# Antibody variants against a bacterial DUF2249 domain-containing protein

The target, a bacterial DUF2249 domain-containing protein: MTTPSPSPSPSPSAPDIVNAYPFDARGIARRFRHSAIFGALDALQPGEAMRFVNDHDPLPLLDQLRQRFEDRLVIEYRQREVGAIVIDFIVVA

The starting antibody Fv, with its heavy and light chains each numbered sequentially: VH: QVQLQQSGPRLVRPSQTLSLTCAISGDSITRRFRLWSWIRQSPSRGLEWLGRTLYATSWINDYAVSVKSRITVNPDTSRNQFTLQLNSVTPEDTALYYCAREVTSGDKLVFGYWGQGTLVTVSS VL: QSALTQPASVSGSPGQSITISCTGTSSDVGGLDYVSWYQQHPDKAPKVLLYDVSKRISGVSSRFSGSKSGNTASLTISGLQAEDQADYHCSSLPIATLWVFGGGTKLTVL

Structure prediction before any mutation:
Amino acid sequence: MTTPSPSPSPSPSAPDIVNAYPFDARGIARRFRHSAIFGALDALQPGEAMRFVNDHDPLPLLDQLRQRFEDRLVIEYRQREVGAIVIDFIVVA
Amino acid sequence: QVQLQQSGPRLVRPSQTLSLTCAISGDSITRRFRLWSWIRQSPSRGLEWLGRTLYATSWINDYAVSVKSRITVNPDTSRNQFTLQLNSVTPEDTALYYCAREVTSGDKLVFGYWGQGTLVTVSS
Amino acid sequence: QSALTQPASVSGSPGQSITISCTGTSSDVGGLDYVSWYQQHPDKAPKVLLYDVSKRISGVSSRFSGSKSGNTASLTISGLQAEDQADYHCSSLPIATLWVFGGGTKLTVL
Repeated sequence: MTTPSPSPSPSPSAPDIVNAYPFDARGIARRFRHSAIFGALDALQPGEAMRFVNDHDPLPLLDQLRQRFEDRLVIEYRQREVGAIVIDFIVVA
Repeated sequence: QVQLQQSGPRLVRPSQTLSLTCAISGDSITRRFRLWSWIRQSPSRGLEWLGRTLYATSWINDYAVSVKSRITVNPDTSRNQFTLQLNSVTPEDTALYYCAREVTSGDKLVFGYWGQGTLVTVSS
Repeated sequence: QSALTQPASVSGSPGQSITISCTGTSSDVGGLDYVSWYQQHPDKAPKVLLYDVSKRISGVSSRFSGSKSGNTASLTISGLQAEDQADYHCSSLPIATLWVFGGGTKLTVL
């Protein structure tokens, strides 16, 4: 937890991750990706994360996750490079 | 409904900075993963995406390669607006500039909301 | 290079069908289903008609349809009407973040 950043752009501290479970969407047929991602996230408890791996930046998915989970999910890019996108979806509530 | 209202100067001299503002009503610029873009249109190039800003845990910018060295897109959360700055303009930057919001349809992005357009002429 | 190629103009008579092509590469058209189509009337901003190659935005007439073969996507307008006279733009969002557009096609209804 970063202890003083109350200035005009307050940032919440990064949540602790107890377990991070790898999830490679590239290996899942497009027909099933939405259900697999959302179903797996629904199974996680606070403190657990899905470590999501993809070959491109999944901006529509992130919009959908924000709509479904709102503040219960923290979304943190770990790597945002061409061909190597890694995002933690962290369940916090 | 979401509406985007543009403002800014219509004439800019070569080598100066082009600055445009897009004011948002009916949505909040701080809502996470809303994608706020600038697009321009000219007879010679058609539509050309310039860049975007979005809020996640922090602000993220993506810029088109062709303008990446000269462009900045800045959010202004207190006024619920975002700006385009394009430095070192030349007459090739003369175009009709749009702000837009990218929206999700199914699992794809499209430009769902557009400002009214601002024709910017770059000349002496 | 990711520019998309459209014919500069097409024309048709009321009631006919016309097709506008949008040709790219395997990285922007052929290898993924990210083609969208926009209609733009004079002095107006573009309005999205189709996404995902062939899916219509809610409220868009079924006279507008989309398809793809190889590296070429197509917009077909059947039962052509006078109000269809406009510019039409295709777009894609290839892997690695950059929107690309076609050069635009002016449709004239004779």

Every structure and binding outcome here is a prediction drawn from a modeled interface, and none is measured.

## Heavy CDR2 and CDR3

With the starting antibody as the parent, what does heavy L54F do?

It is predicted to boost binding greatly. Heavy L54, in CDR2, only grazes target L59, whereas F54 rests against it. The larger ring probably fills space beside this hydrophobic helix residue. Elsewhere, heavy R32 gains a hydrogen bond to the backbone of target L73, while target R30 loses both its salt bridge to heavy D107 and its like-charge encounter with heavy K108. This mutant becomes the parent.

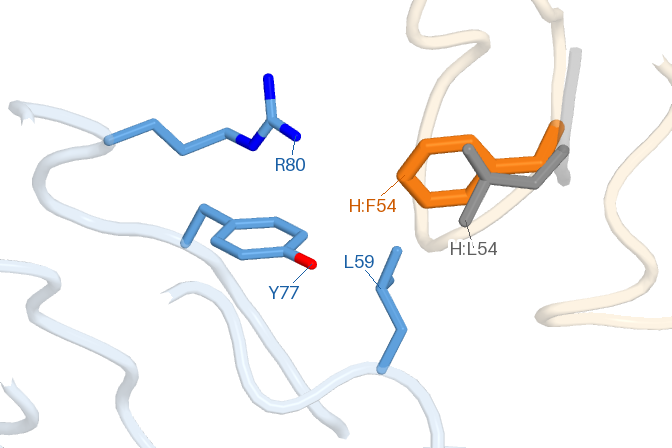
Heavy L54F is shown with the old side chain in gray, the new one in orange, and target L59, Y77 and R80 in blue. Here and below, any dashes link polar atoms that lie close in one sampled model; the text follows the consensus of the predictions, so the two can differ.

How does heavy D107Y, in CDR3, compare with that parent?

The swap is computed to be strongly unfavorable. Heavy D107 makes only glancing contact with target P60, yet with tyrosine there the antibody cannot be placed reliably on the target. So light a contact does not explain so large a loss. The parent stays.

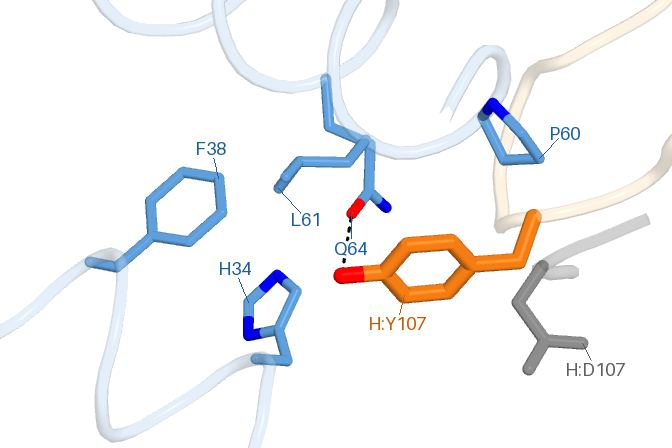
Heavy D107Y is shown with target H34, F38, P60, L61 and Q64.

What follows from heavy F54I?

Binding is predicted to diminish sharply. The parent's ring lies against target L59, but the isoleucine mutant has no dependable bound arrangement. Isoleucine is also hydrophobic, but it is shorter and branches next to the backbone, which suggests that reach and shape matter here. Heavy F54 is kept.

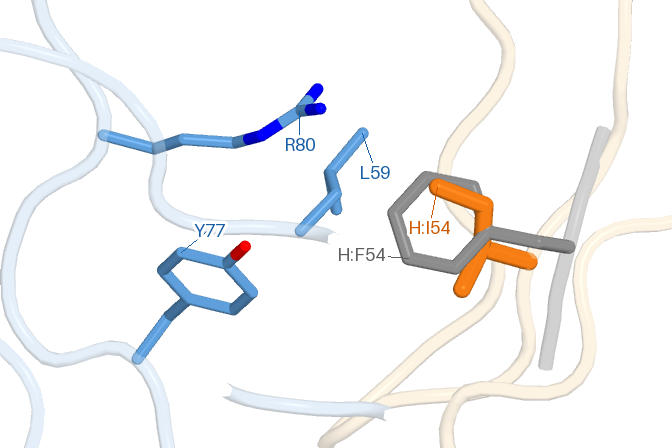
Heavy F54I appears beside target L59, Y77 and R80.

How does heavy I60D, further along CDR2, fare?

It is predicted to be very harmful. Heavy I60 packs against target Y77, and aspartate trades that contact for a salt bridge with target R80. Heavy T57 also gains a hydrogen bond to the backbone of target I75, while heavy R32 loses its bond to target L73. The new charge pair apparently cannot repay the lost packing and the cost of drawing a carboxylate out of water. The swap is dropped.

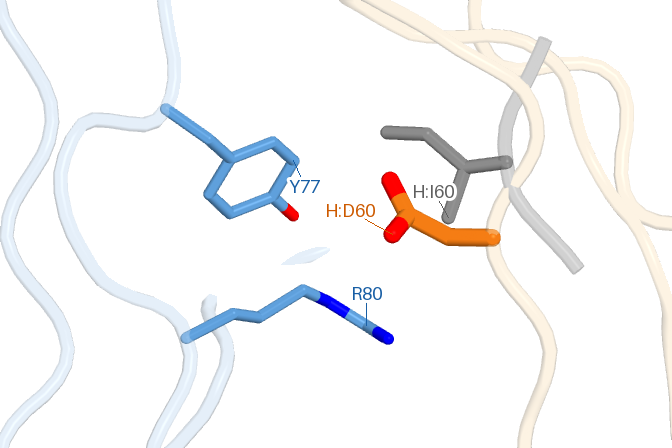
Heavy I60D is drawn with target Y77 and R80.

What is the effect of heavy S105I in CDR3?

This swap is computed to be favorable. Neither serine nor isoleucine keeps a consistent contact with the target, but light I95 now settles against target H56. The benefit may be indirect, perhaps through the way heavy CDR3 sits against the light chain. The mutant becomes the parent.

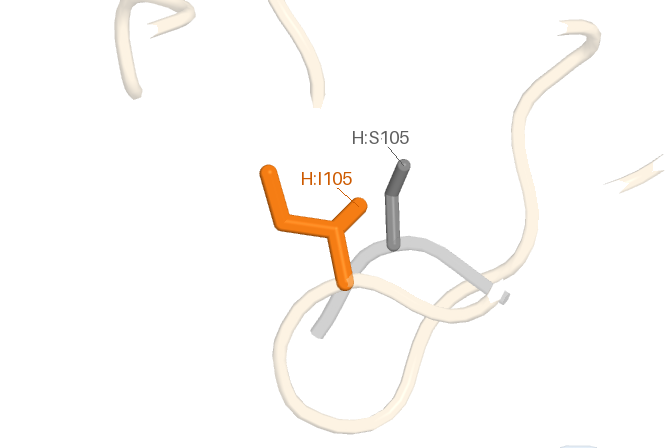
Heavy S105I is shown with no target residue near enough to draw.

What happens when heavy F54Y adds a hydroxyl to the ring?

It is predicted to diminish binding greatly. Heavy Y54 still packs against target L59 and adds hydrogen bonds to target Y77 and R80. Elsewhere, heavy T104 gains packing with target D63, and light I95 leaves target H56. One reading is that partly burying the hydroxyl, or making room for it, costs more than its bonds return. The parent keeps heavy F54.

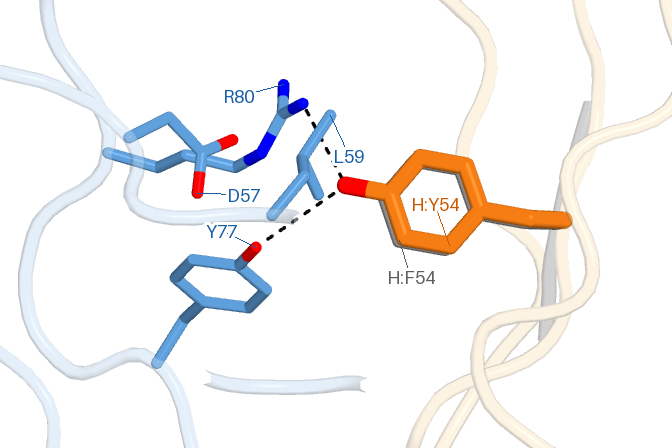
Heavy F54Y is shown among target D57, L59, Y77 and R80.

How does heavy Y55L, at the neighboring position, turn out?

It is predicted to be helpful. Neither the old nor the new side chain holds a steady contact with the target, but the adjacent heavy A56 comes to rest on target Y77. Replacing the bulky ring may let CDR2 lie closer to this target strand. The swap is carried forward.

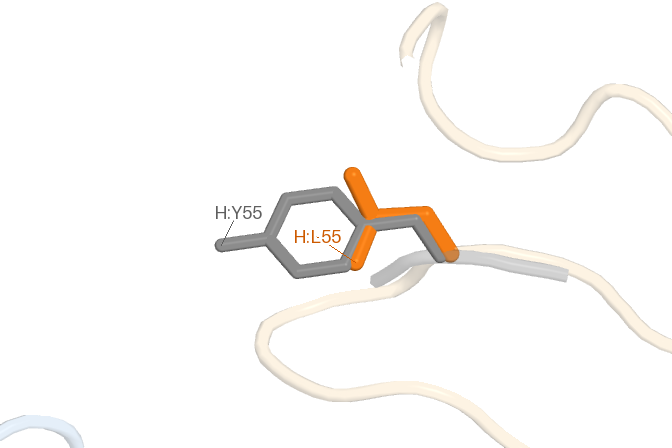
Heavy Y55L appears without target residues, as none lies close enough.

What does heavy D107W do to this new parent?

It is predicted to be harmless, with no clear gain. Where aspartate brushes target P60, tryptophan packs against target H34, F38, L61 and Q64, and heavy T57 gains a hydrogen bond to target E76. The added packing may be offset by the lost charge or the cost of fitting a large ring. The contacts do not explain why tryptophan is tolerated when tyrosine, in an earlier parent, is not. Heavy D107 stays.

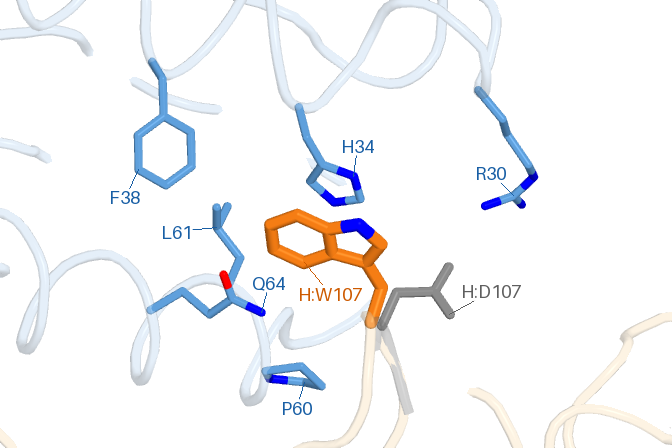
Heavy D107W is drawn with target R30, H34, F38, P60, L61 and Q64.

## The heavy loops along the target helix

What comes of heavy F33R in CDR1?

The swap is computed to be highly unfavorable. Heavy F33 nestles against target L62 on the helix and target I75 on a strand, whereas the arginine mutant yields no trustworthy complex. These nonpolar side chains offer nothing to pair with a charge, so the site probably needs a hydrophobic partner. The parent is unchanged.

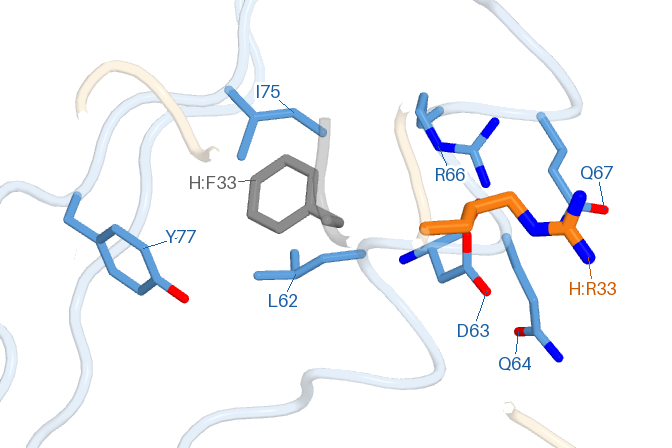
Heavy F33R is overlaid on the parent's pose, near target residues including L62, D63, R66 and I75.

How does heavy L109G, which removes a CDR3 side chain, fare?

Binding is predicted to diminish steeply. Heavy L109 covers target L59 and P60, while glycine scarcely reaches P60, and the antibody shifts on the target. Target R66 loses its backbone hydrogen bond with heavy R32 and its proximity to the like-charged heavy R34. Heavy T57 gains a hydrogen bond to target E76, and heavy T104 packs against target Q64, evidently without making up the loss. The leucine likely acts as an anchor, and glycine may also loosen the loop. Heavy L109 is retained.

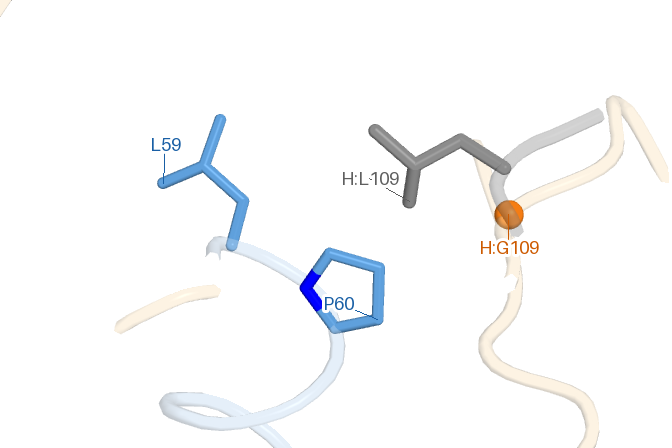
Heavy L109G is shown beside target L59 and P60.

What if heavy F54L restores the starting residue in the current parent?

The reversal is predicted to be harmful. Packing between the ring and target L59 gives way to a marginal touch from leucine. This supports the inference that the position needs phenylalanine's reach, even with heavy S105I and Y55L present. The parent stands.

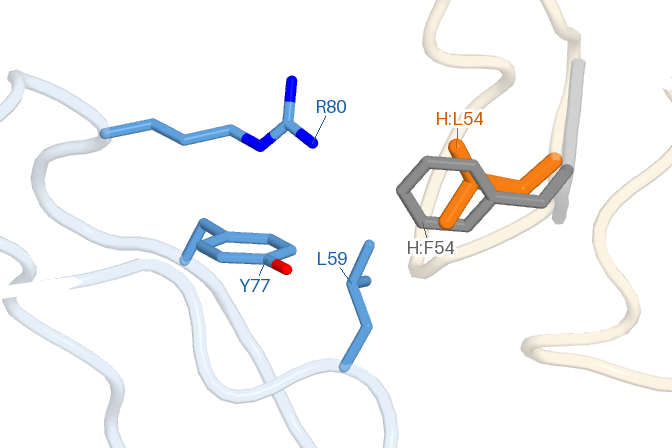
Heavy F54L appears with target L59, Y77 and R80.

## The heavy loops and light CDR3

What is the outcome of heavy K108R + light P94T?

Together they are predicted to boost binding. Heavy K108 skims target P60, whereas R108 lies near target R30, a pairing of positive charges that would normally repel. Light position 94, in CDR3, has no lasting target contact before or after. Heavy F33 gains packing against target D63, which hints at a small adjustment in fit, but the contacts give no clear explanation and neither swap can be credited alone. Both pass into the parent.

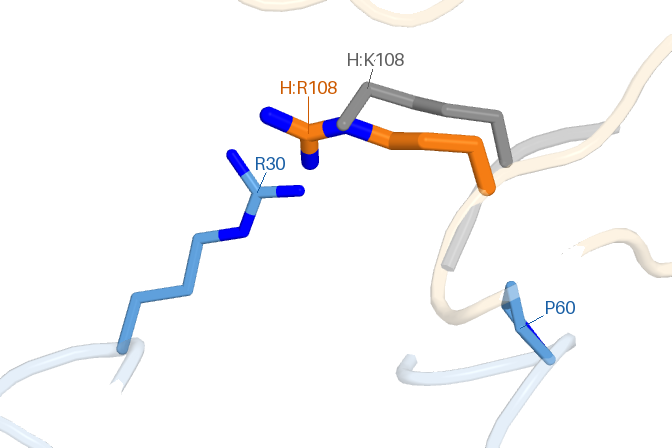
Heavy K108R is drawn with target R30 and P60.

How does heavy R32W + heavy L109M compare?

This mutant is computed to be markedly unfavorable. Heavy W32 still packs against target R66 but lacks the backbone hydrogen bond that R32 makes with it. Heavy M109 touches target L59 and P60, as leucine does. The lost bond may matter, as may methionine's greater flexibility, but their effects cannot be separated here. Neither swap is kept.

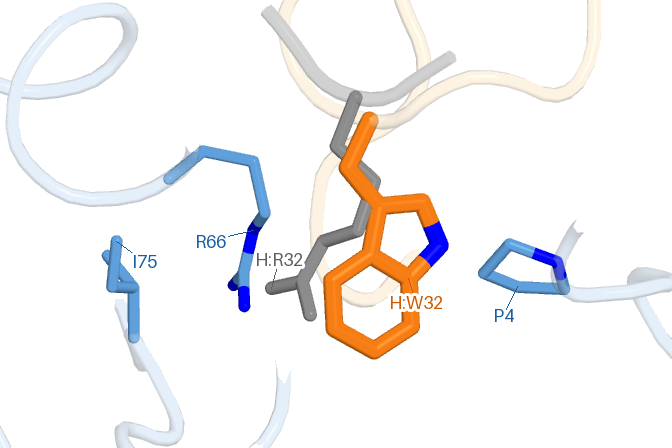
Heavy R32W is shown with target P4, R66 and I75.

What does heavy F33N + heavy R52M bring?

The pair is predicted to be severely harmful. In the parent, heavy F33 lies against target L62, D63 and I75, while heavy R52 in CDR2 only just reaches target L59. The mutant has no reliable placement. Losing the ring to a small polar side chain is a plausible cause, given heavy F33R, although a contribution from heavy R52M cannot be excluded. The parent stays.

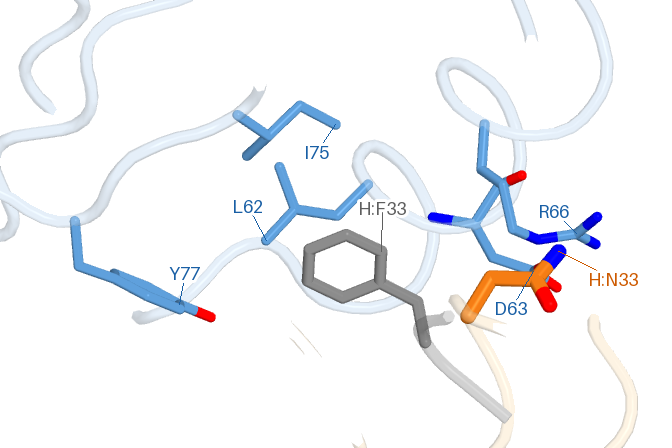
Heavy F33N is superimposed on the parent's pose, with target L62, D63, R66, I75 and Y77.

What about heavy I60L + heavy G106T?

The combination is computed to be about neutral. Heavy L60 packs against target Y77 and R80 just as isoleucine does, and heavy T106 preserves glycine's backbone hydrogen bond to target Q64. A similar hydrophobic side chain and a bond made through the backbone would both account for the tolerance, though opposing effects could also cancel. The mutant is not carried forward.

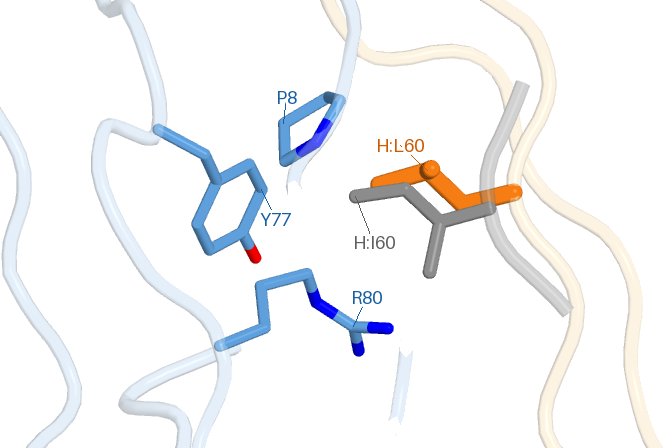
Heavy I60L appears beside target P8, Y77 and R80.

How does the antibody respond to heavy L109K?

The swap is predicted to diminish binding drastically. Leucine sits against target L59 and P60, but with lysine no convincing bound structure emerges. Lysine has the length to reach this patch, so the likely problem is its charged tip meeting a nonpolar surface. The parent keeps heavy L109.

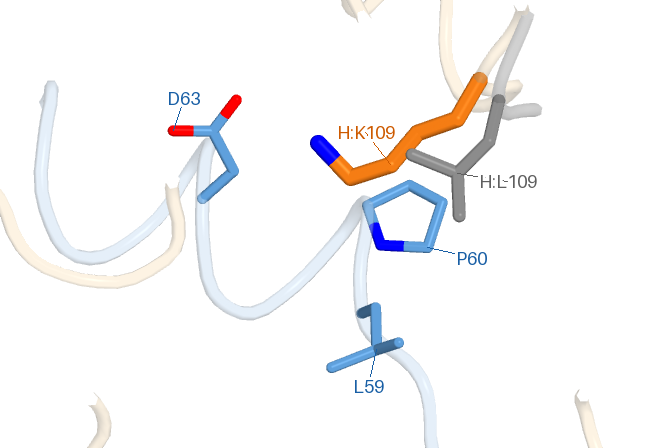
Heavy L109K is laid over the parent's pose, with target L59, P60 and D63.

## The whole interface

The best design combines heavy L54F + Y55L + S105I + K108R with light P94T. It is predicted to bind far better than the start, and its interface is modeled with confidence.

Its sequence: VH: QVQLQQSGPRLVRPSQTLSLTCAISGDSITRRFRLWSWIRQSPSRGLEWLGRTFLATSWINDYAVSVKSRITVNPDTSRNQFTLQLNSVTPEDTALYYCAREVTIGDRLVFGYWGQGTLVTVSS VL: QSALTQPASVSGSPGQSITISCTGTSSDVGGLDYVSWYQQHPDKAPKVLLYDVSKRISGVSSRFSGSKSGNTASLTISGLQAEDQADYHCSSLTIATLWVFGGGTKLTVL

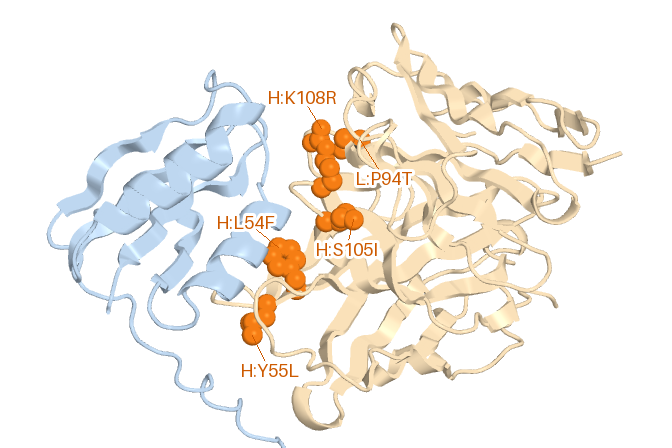
The final complex shows the target in pale blue and the antibody in pale orange, with side chains that differ from the start as orange spheres.

The predictions favor well-fitted hydrophobic side chains along the target helix. Heavy F54 and L35 meet target L59, heavy L109 spans target L59 and P60, and heavy F33 lies across target L62, D63 and I75. Phenylalanine is the best residue tried at heavy 33 and 54, and leucine at heavy 109. Against target Y77 and R80, heavy 60 favors an aliphatic side chain, either isoleucine or apparently leucine.

Polar contacts surround this packing. Heavy R32, T104 and G106 hydrogen-bond to target R66, D63 and Q64, respectively. Salt bridges join heavy D62 to target R80, and heavy D107 and light D52 to target R30, although most of these polar contacts are not tested separately. The predictions also favor heavy L55 and I105, which may help by positioning other residues.

The swaps to avoid, by these predictions, put a charge at heavy 33, 60 or 109, strip the side chain from heavy 109, shrink or hydroxylate heavy F54, or place tyrosine at heavy 107. Preserving the nonpolar fit is favored over disturbing it for an extra hydrogen bond or salt bridge.